# Substitutions in a minibinder against a bacterial HMA domain-containing protein

The target was a bacterial HMA domain-containing protein.

Target sequence: MFKRIFILQTIMFTSFISACKQNQNECVYEGLKYECGVLVLSVAKEYVESAELADFSKVNSGYLRLVDPELGRVIIEFDKNIESNLLKSHIQALSSIKGVKRVHYLPASQVD

Starting binder sequence: SAEELRKRFLKIFKRFFKKLRKYVKKEGLKIILAPAVKGADQVLLVFKAFLPPDQFAKLVEEVEKEIDKFDRWLKENQ

In silico complex, binder last:
Amino acid sequence: MFKRIFILQTIMFTSFISACKQNQNECVYEGLKYECGVLVLSVAKEYVESAELADFSKVNSGYLRLVDPELGRVIIEFDKNIESNLLKSHIQALSSIKGVKRVHYLPASQVD
Amino acid sequence: SAEELRKRFLKIFKRFFKKLRKYVKKEGLKIILAPAVKGADQVLLVFKAFLPPDQFAKLVEEVEKEIDKFDRWLKENQ
């Protein structure tokens, strides 16, 4: 039992290190590699499906790739060629929406 | 019990964030919130299979508090 817990802790930390290093179809934002045009929101559960988030996405040509009420996550995908200054302004605007706790980039996934 | 298992899972997350803070101090400050949240969410999805829904919901709330603490710590240490 304790050996399994230690292995899980090691896998968790190793997965974190791997996520920091791997990149496919990547953009550089603030000196690190992320998926182009993708933002991750941490949202209070009662606001995950708010009309305000849906309206922001629609008005700014975003696609709601994921809405996860259980974890309180929303992933919005904008044009992959979006200018970095505009994407950053979207972060600031989304951070002001009621119920949004954090907005950040999505680390790139490794693709085989 | 399911409550005891949830508490053991929470300890794994607390140790993860403790190791992350040590890593940030050692390597100098980097923006690492995004990979930390992704890693935590991936492990939560693994732990979901082992907990009743009410205990998993409690674990998610507790991990969210740990993420909030880590986010504040990053902002204070940049």

Every structure and outcome here was computed rather than measured, with each effect derived by comparing predicted interfaces.

## 1. Leucine 44 to valine

The verdict on leucine 44 to valine was greatly reduced predicted binding. In the starting design, Leu44 on the binder's second helix packed against target Leu71. With valine, no reliable complex emerged, perhaps because the shorter, beta-branched side chain reached less far and suited the helix less well. The starting design remained the current lead.

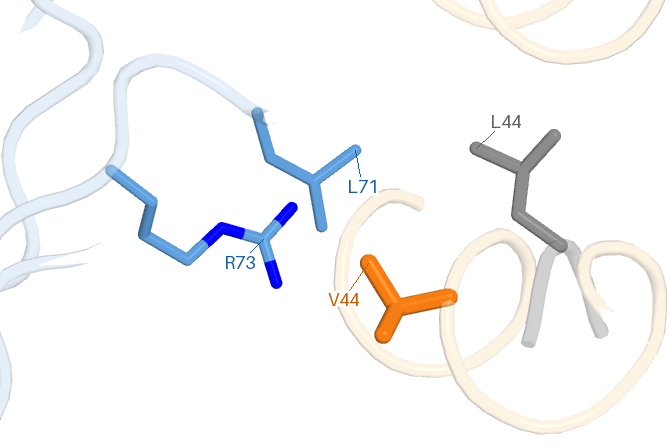
Leucine 44 to valine, with the old side chain gray, the new one orange, and target Leu71 and Arg73 blue. In every panel, a dashed line is a polar contact in that particular model; the description keeps to bonds found in a majority of the models.

## 2. Isoleucine 31 to asparagine

The isoleucine 31 to asparagine substitution boosted predicted affinity. Ile31, in a binder loop, had only grazed target Leu32 and Tyr34. Asparagine hydrogen-bonded to the backbone of target Glu30, while its own backbone bonded to target Tyr34. These bonds apparently outweighed the loss of binder Tyr23's packing against target Phe13 and Ile17. This design became the current lead.

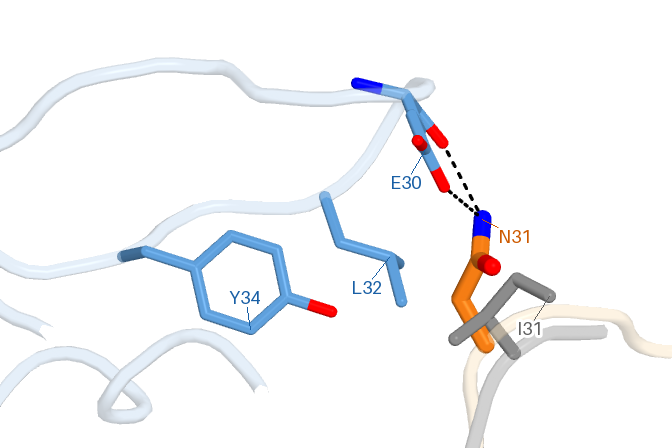
Isoleucine 31 to asparagine, beside target Glu30, Leu32 and Tyr34.

## 3. Lysine 38 to arginine and aspartate 41 to leucine

When the binder took on lysine 38 to arginine and aspartate 41 to leucine, the result was a large predicted loss of binding. On the second helix, Lys38 had packed against target Pro107 and bonded to its backbone, while Asp41 had touched target Leu71 and formed a salt bridge with target Arg73. The new design found no dependable placement. Leucine could not form that bridge, although neither substitution was tested alone.

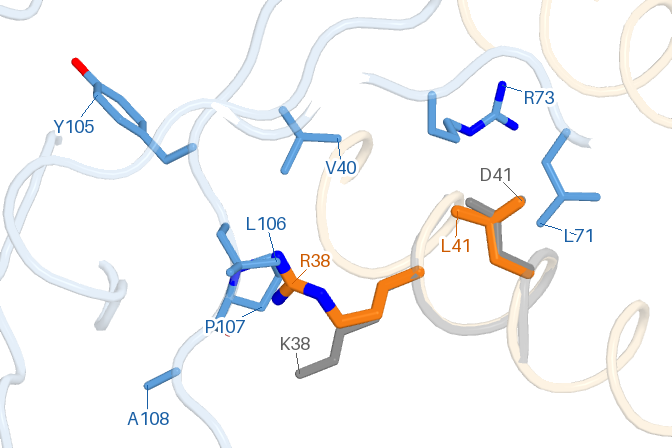
Lysine 38 to arginine and aspartate 41 to leucine, near target Leu71, Arg73 and Pro107.

## 4. Proline 35 to valine and isoleucine 67 to aspartate

With proline 35 to valine and isoleucine 67 to aspartate, the binder was predicted to hold the target far more loosely. Pro35 on the second helix had rested against target Pro107, and Ile67 on the third had brushed target Arg73 and Arg102. The new complex was too uncertain to interpret, and this design could not separate the two effects.

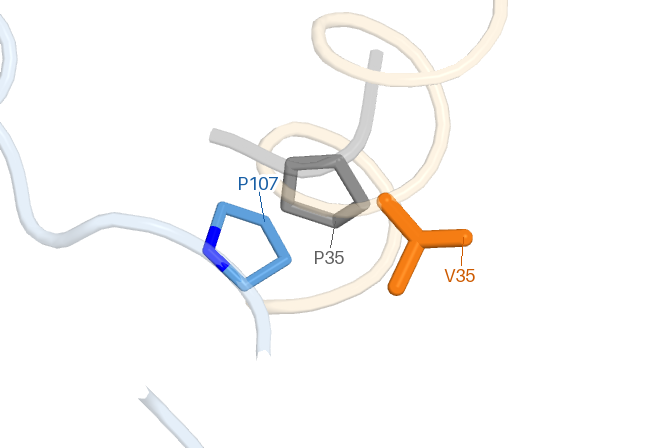
Proline 35 to valine, beside target Pro107.

## 5. Lysine 38 to histidine

The model suggested that lysine 38 to histidine left affinity higher than before. Histidine kept the packing against target Pro107 but gave up the hydrogen bond. The binder shifted, its Ala34 gaining contact with target Tyr34 while its Ala34 and Pro35 left Pro107. A flat ring may have suited the proline surface, though the contacts did not clearly explain the gain. This design, retaining Asn31, became the current lead.

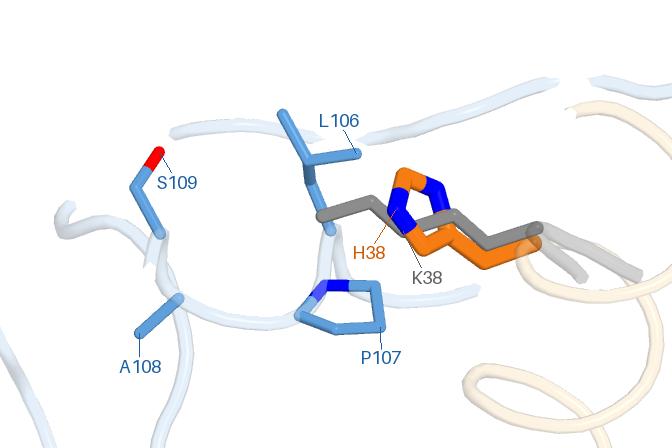
Lysine 38 to histidine, near target Leu106, Pro107, Ala108 and Ser109.

## 6. Aspartate 68 to tyrosine

The modeled complex suggested that aspartate 68 to tyrosine greatly loosened binding versus the current lead. Asp68, on the third helix, had formed a salt bridge with target Arg102, whereas tyrosine found no lasting partner. As the binder moved, its Leu44 met target Leu71, but its Glu64 lost target Lys101 and its Asp71 lost target Arg102. Removing the charge probably unsettled this helix on the target's basic patch.

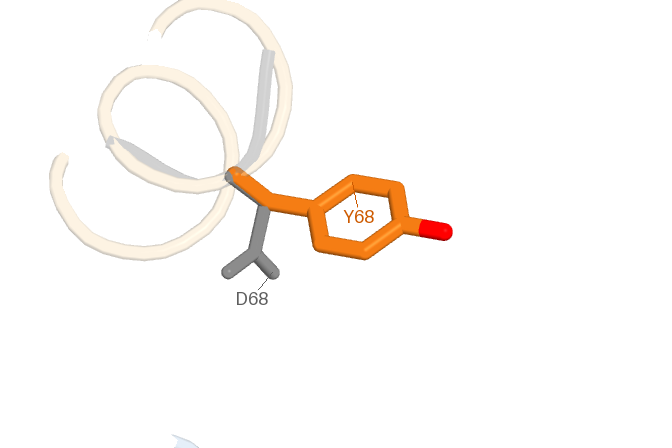
Aspartate 68 to tyrosine, with the earlier binder superimposed.

## 7. Leucine 33 to glutamine

For leucine 33 to glutamine, the computed verdict was sharply reduced binding. Leu33, on the second helix, had lain against target Arg102; glutamine only skimmed that residue and target His104. The binder shifted, and its Asp71 also lost Arg102. New packing by binder Ile12 and Phe13 near the target's N-terminus apparently could not offset the reduced contact with this arginine.

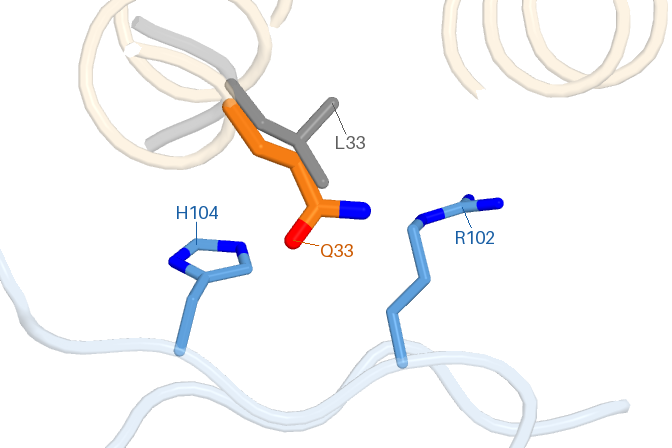
Leucine 33 to glutamine, beside target Arg102 and His104.

## 8. Isoleucine 67 to aspartate

The isoleucine 67 to aspartate substitution, now alone, severely compromised predicted affinity. In the current lead, Ile67 packed against target Arg102; with aspartate, no credible complex formed. An acid near arginine might have looked attractive, but this position probably needed nonpolar bulk, and aspartate is also a poor helix former. This substitution could have sufficed to explain design 4.

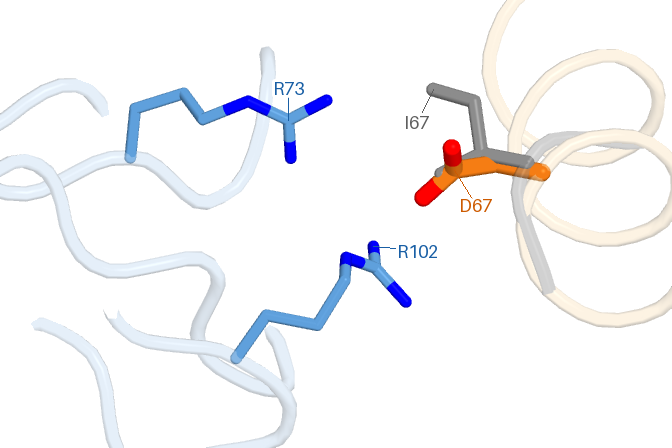
Isoleucine 67 to aspartate, near target Arg73 and Arg102.

## 9. Tyrosine 23 to glutamine and valine 43 to methionine

Taking on tyrosine 23 to glutamine and valine 43 to methionine brought an improvement in predicted binding. Neither position, on the binder's first and second helices respectively, contacted the target consistently before or after. The binder settled differently, but the contacts did not explain the gain, and neither substitution could be credited alone. Both joined Asn31 and His38 in the current lead.

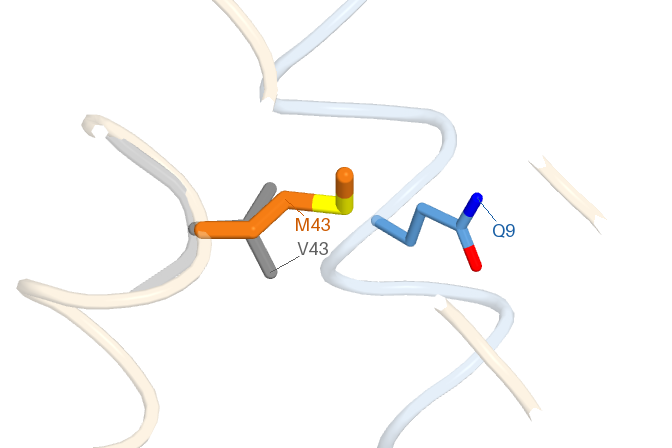
Valine 43 to methionine, with target Gln9.

## 10. Aspartate 41 to histidine

With aspartate 41 to histidine, the binder was expected to bind far more loosely. Asp41 had paired with target Arg73, and the new design could not be placed reliably. Histidine, mostly uncharged at neutral pH, presumably could no more replace that salt bridge than leucine could in design 3.

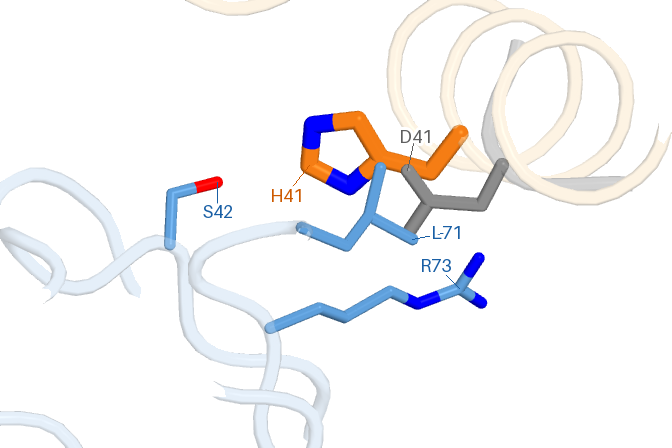
Aspartate 41 to histidine, near target Ser42, Leu71 and Arg73.

## 11. Aspartate 41 to tyrosine and glutamate 64 to tyrosine

According to the model, aspartate 41 to tyrosine with glutamate 64 to tyrosine left affinity much lower than before. Both acids had formed salt bridges with target Arg73, and Glu64, on the third helix, had also bridged to target Lys101 and Arg102. No trustworthy arrangement remained. Lost charge pairing was the likely cause, though each substitution's share was unknown.

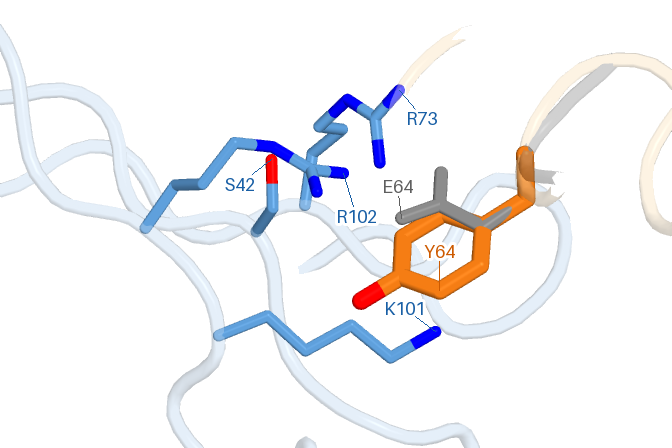
Glutamate 64 to tyrosine, near target Arg73, Lys101 and Arg102.

## 12. Leucine 33 to glutamate

In the modeled complex, leucine 33 to glutamate did not appreciably change binding versus the current lead. Glutamate preserved the packing against target Arg102, and after a shift, binder Asp71 gained a salt bridge to that arginine. Negative charge may have kept glutamate against Arg102 where neutral glutamine had drifted off. The substitution was not carried forward.

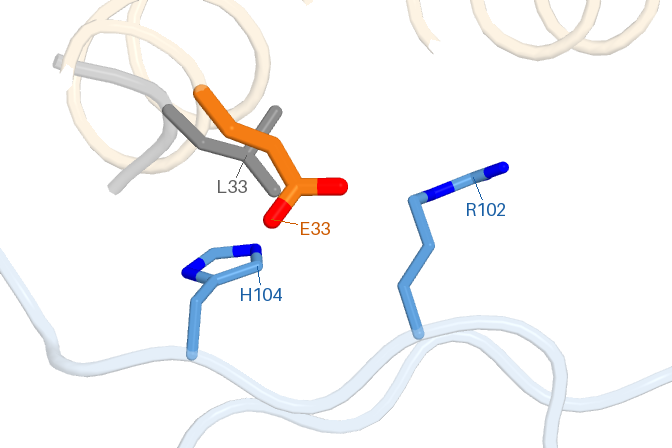
Leucine 33 to glutamate, beside target Arg102 and His104.

## 13. Aspartate 68 to tryptophan

The verdict on aspartate 68 to tryptophan was much weaker predicted binding. Like tyrosine, tryptophan gave up the bridge to target Arg102 without finding a stable contact. The repositioned binder gained packing against target Leu71 and Arg73, but its Phe56 left target Glu70 and its Glu64 again lost target Lys101. Both aromatic replacements thus pointed to a need for the acid.

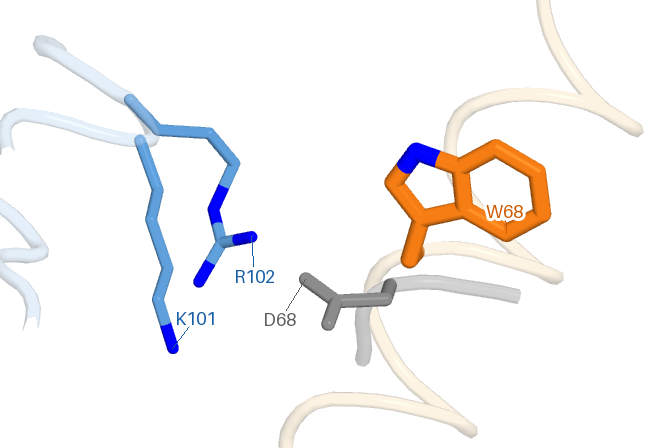
Aspartate 68 to tryptophan, with target Lys101 and Arg102.

## 14. Lysine 19 to arginine

The lysine 19 to arginine substitution left predicted affinity about the same. Lys19, on the binder's first helix, had no consistent target partner, and arginine merely brushed target Ile7. Keeping the same charge at a peripheral position plausibly mattered little. The current lead kept its lysine.

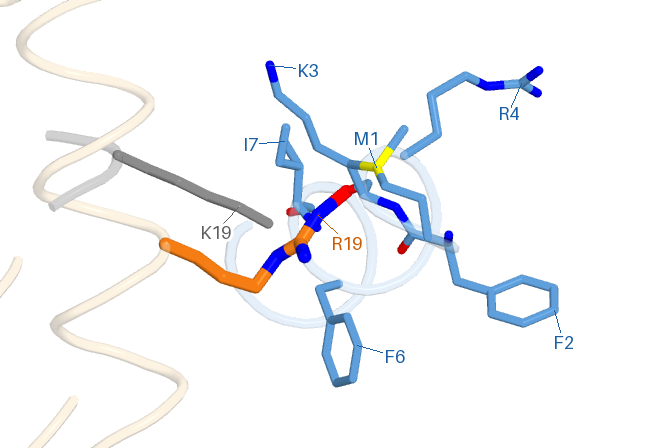
Lysine 19 to arginine, near target Arg4, Phe6 and Ile7.

## 15. Leucine 45 to phenylalanine and lysine 48 to tyrosine

When the binder took on leucine 45 to phenylalanine and lysine 48 to tyrosine, the computed result was a large loss of binding. On the second helix, Leu45 had lightly touched target Leu71, and Lys48 had formed a salt bridge with target Glu70. The new design had no well-defined placement. Lost charge, aromatic crowding or both could have been responsible.

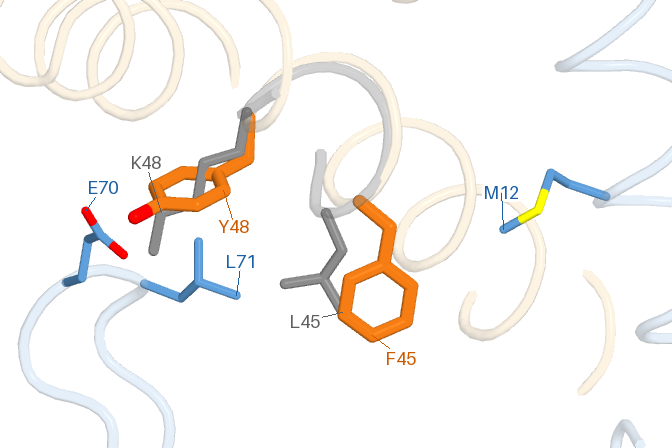
Leucine 45 to phenylalanine and lysine 48 to tyrosine, near target Met12, Glu70 and Leu71.

## 16. Valine 60 to tyrosine

Modeling suggested that valine 60 to tyrosine greatly loosened binding versus the current lead. Val60, on the third helix, had nestled against target Leu71. Tyrosine yielded no convincing complex, probably because its large ring did not fit a space suited to a compact nonpolar side chain.

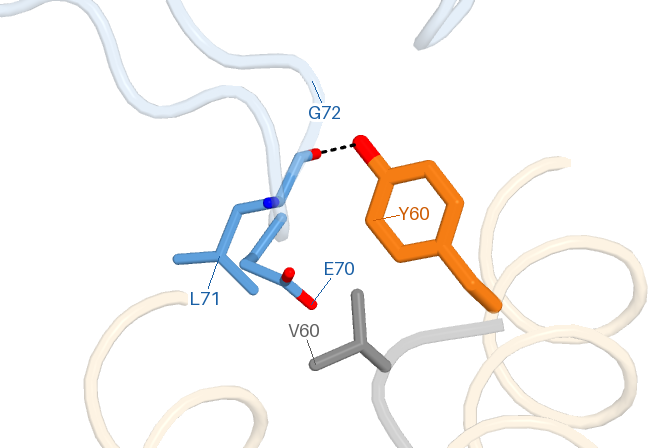
Valine 60 to tyrosine, beside target Glu70, Leu71 and Gly72.

## What the predictions favored

Design 9 was the best overall, with far better predicted binding than the start. It carried Gln23, Asn31, His38 and Met43.

Final binder sequence: SAEELRKRFLKIFKRFFKKLRKQVKKEGLKNILAPAVHGADQMLLVFKAFLPPDQFAKLVEEVEKEIDKFDRWLKENQ

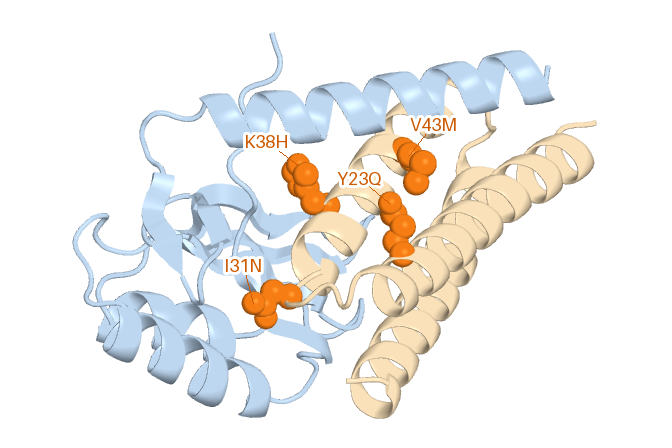
The final complex, with the target pale blue, the binder pale orange, and side chains that differ from the start as orange spheres.

The predictions favored acids facing the target's basic strands: binder Asp41 against Arg73, Asp68 against Arg102, and Glu64 against both arginines and Lys101. Binder Lys48 supplied the opposite charge for target Glu70, although it and Glu64 were only replaced in paired substitutions.

Around these charges, they favored close packing. Binder Phe56 and compact Val60 covered target Leu71, binder Ala34 and Val37 met target His104, and binder Leu33, Ile67 and Asp71 lay against target Arg102. Position 33 accepted glutamate but not glutamine. At the target's loops, the predictions preferred binder Asn31 bonding to the Glu30 backbone, and binder His38 alongside Pro35 against target Pro107.

The changes to avoid, by these predictions, were replacing the acids at binder positions 41 and 68 with bulky neutral residues, putting a large ring at 60 or aspartate at 67, and, at least in the starting design, shortening Leu44 to valine.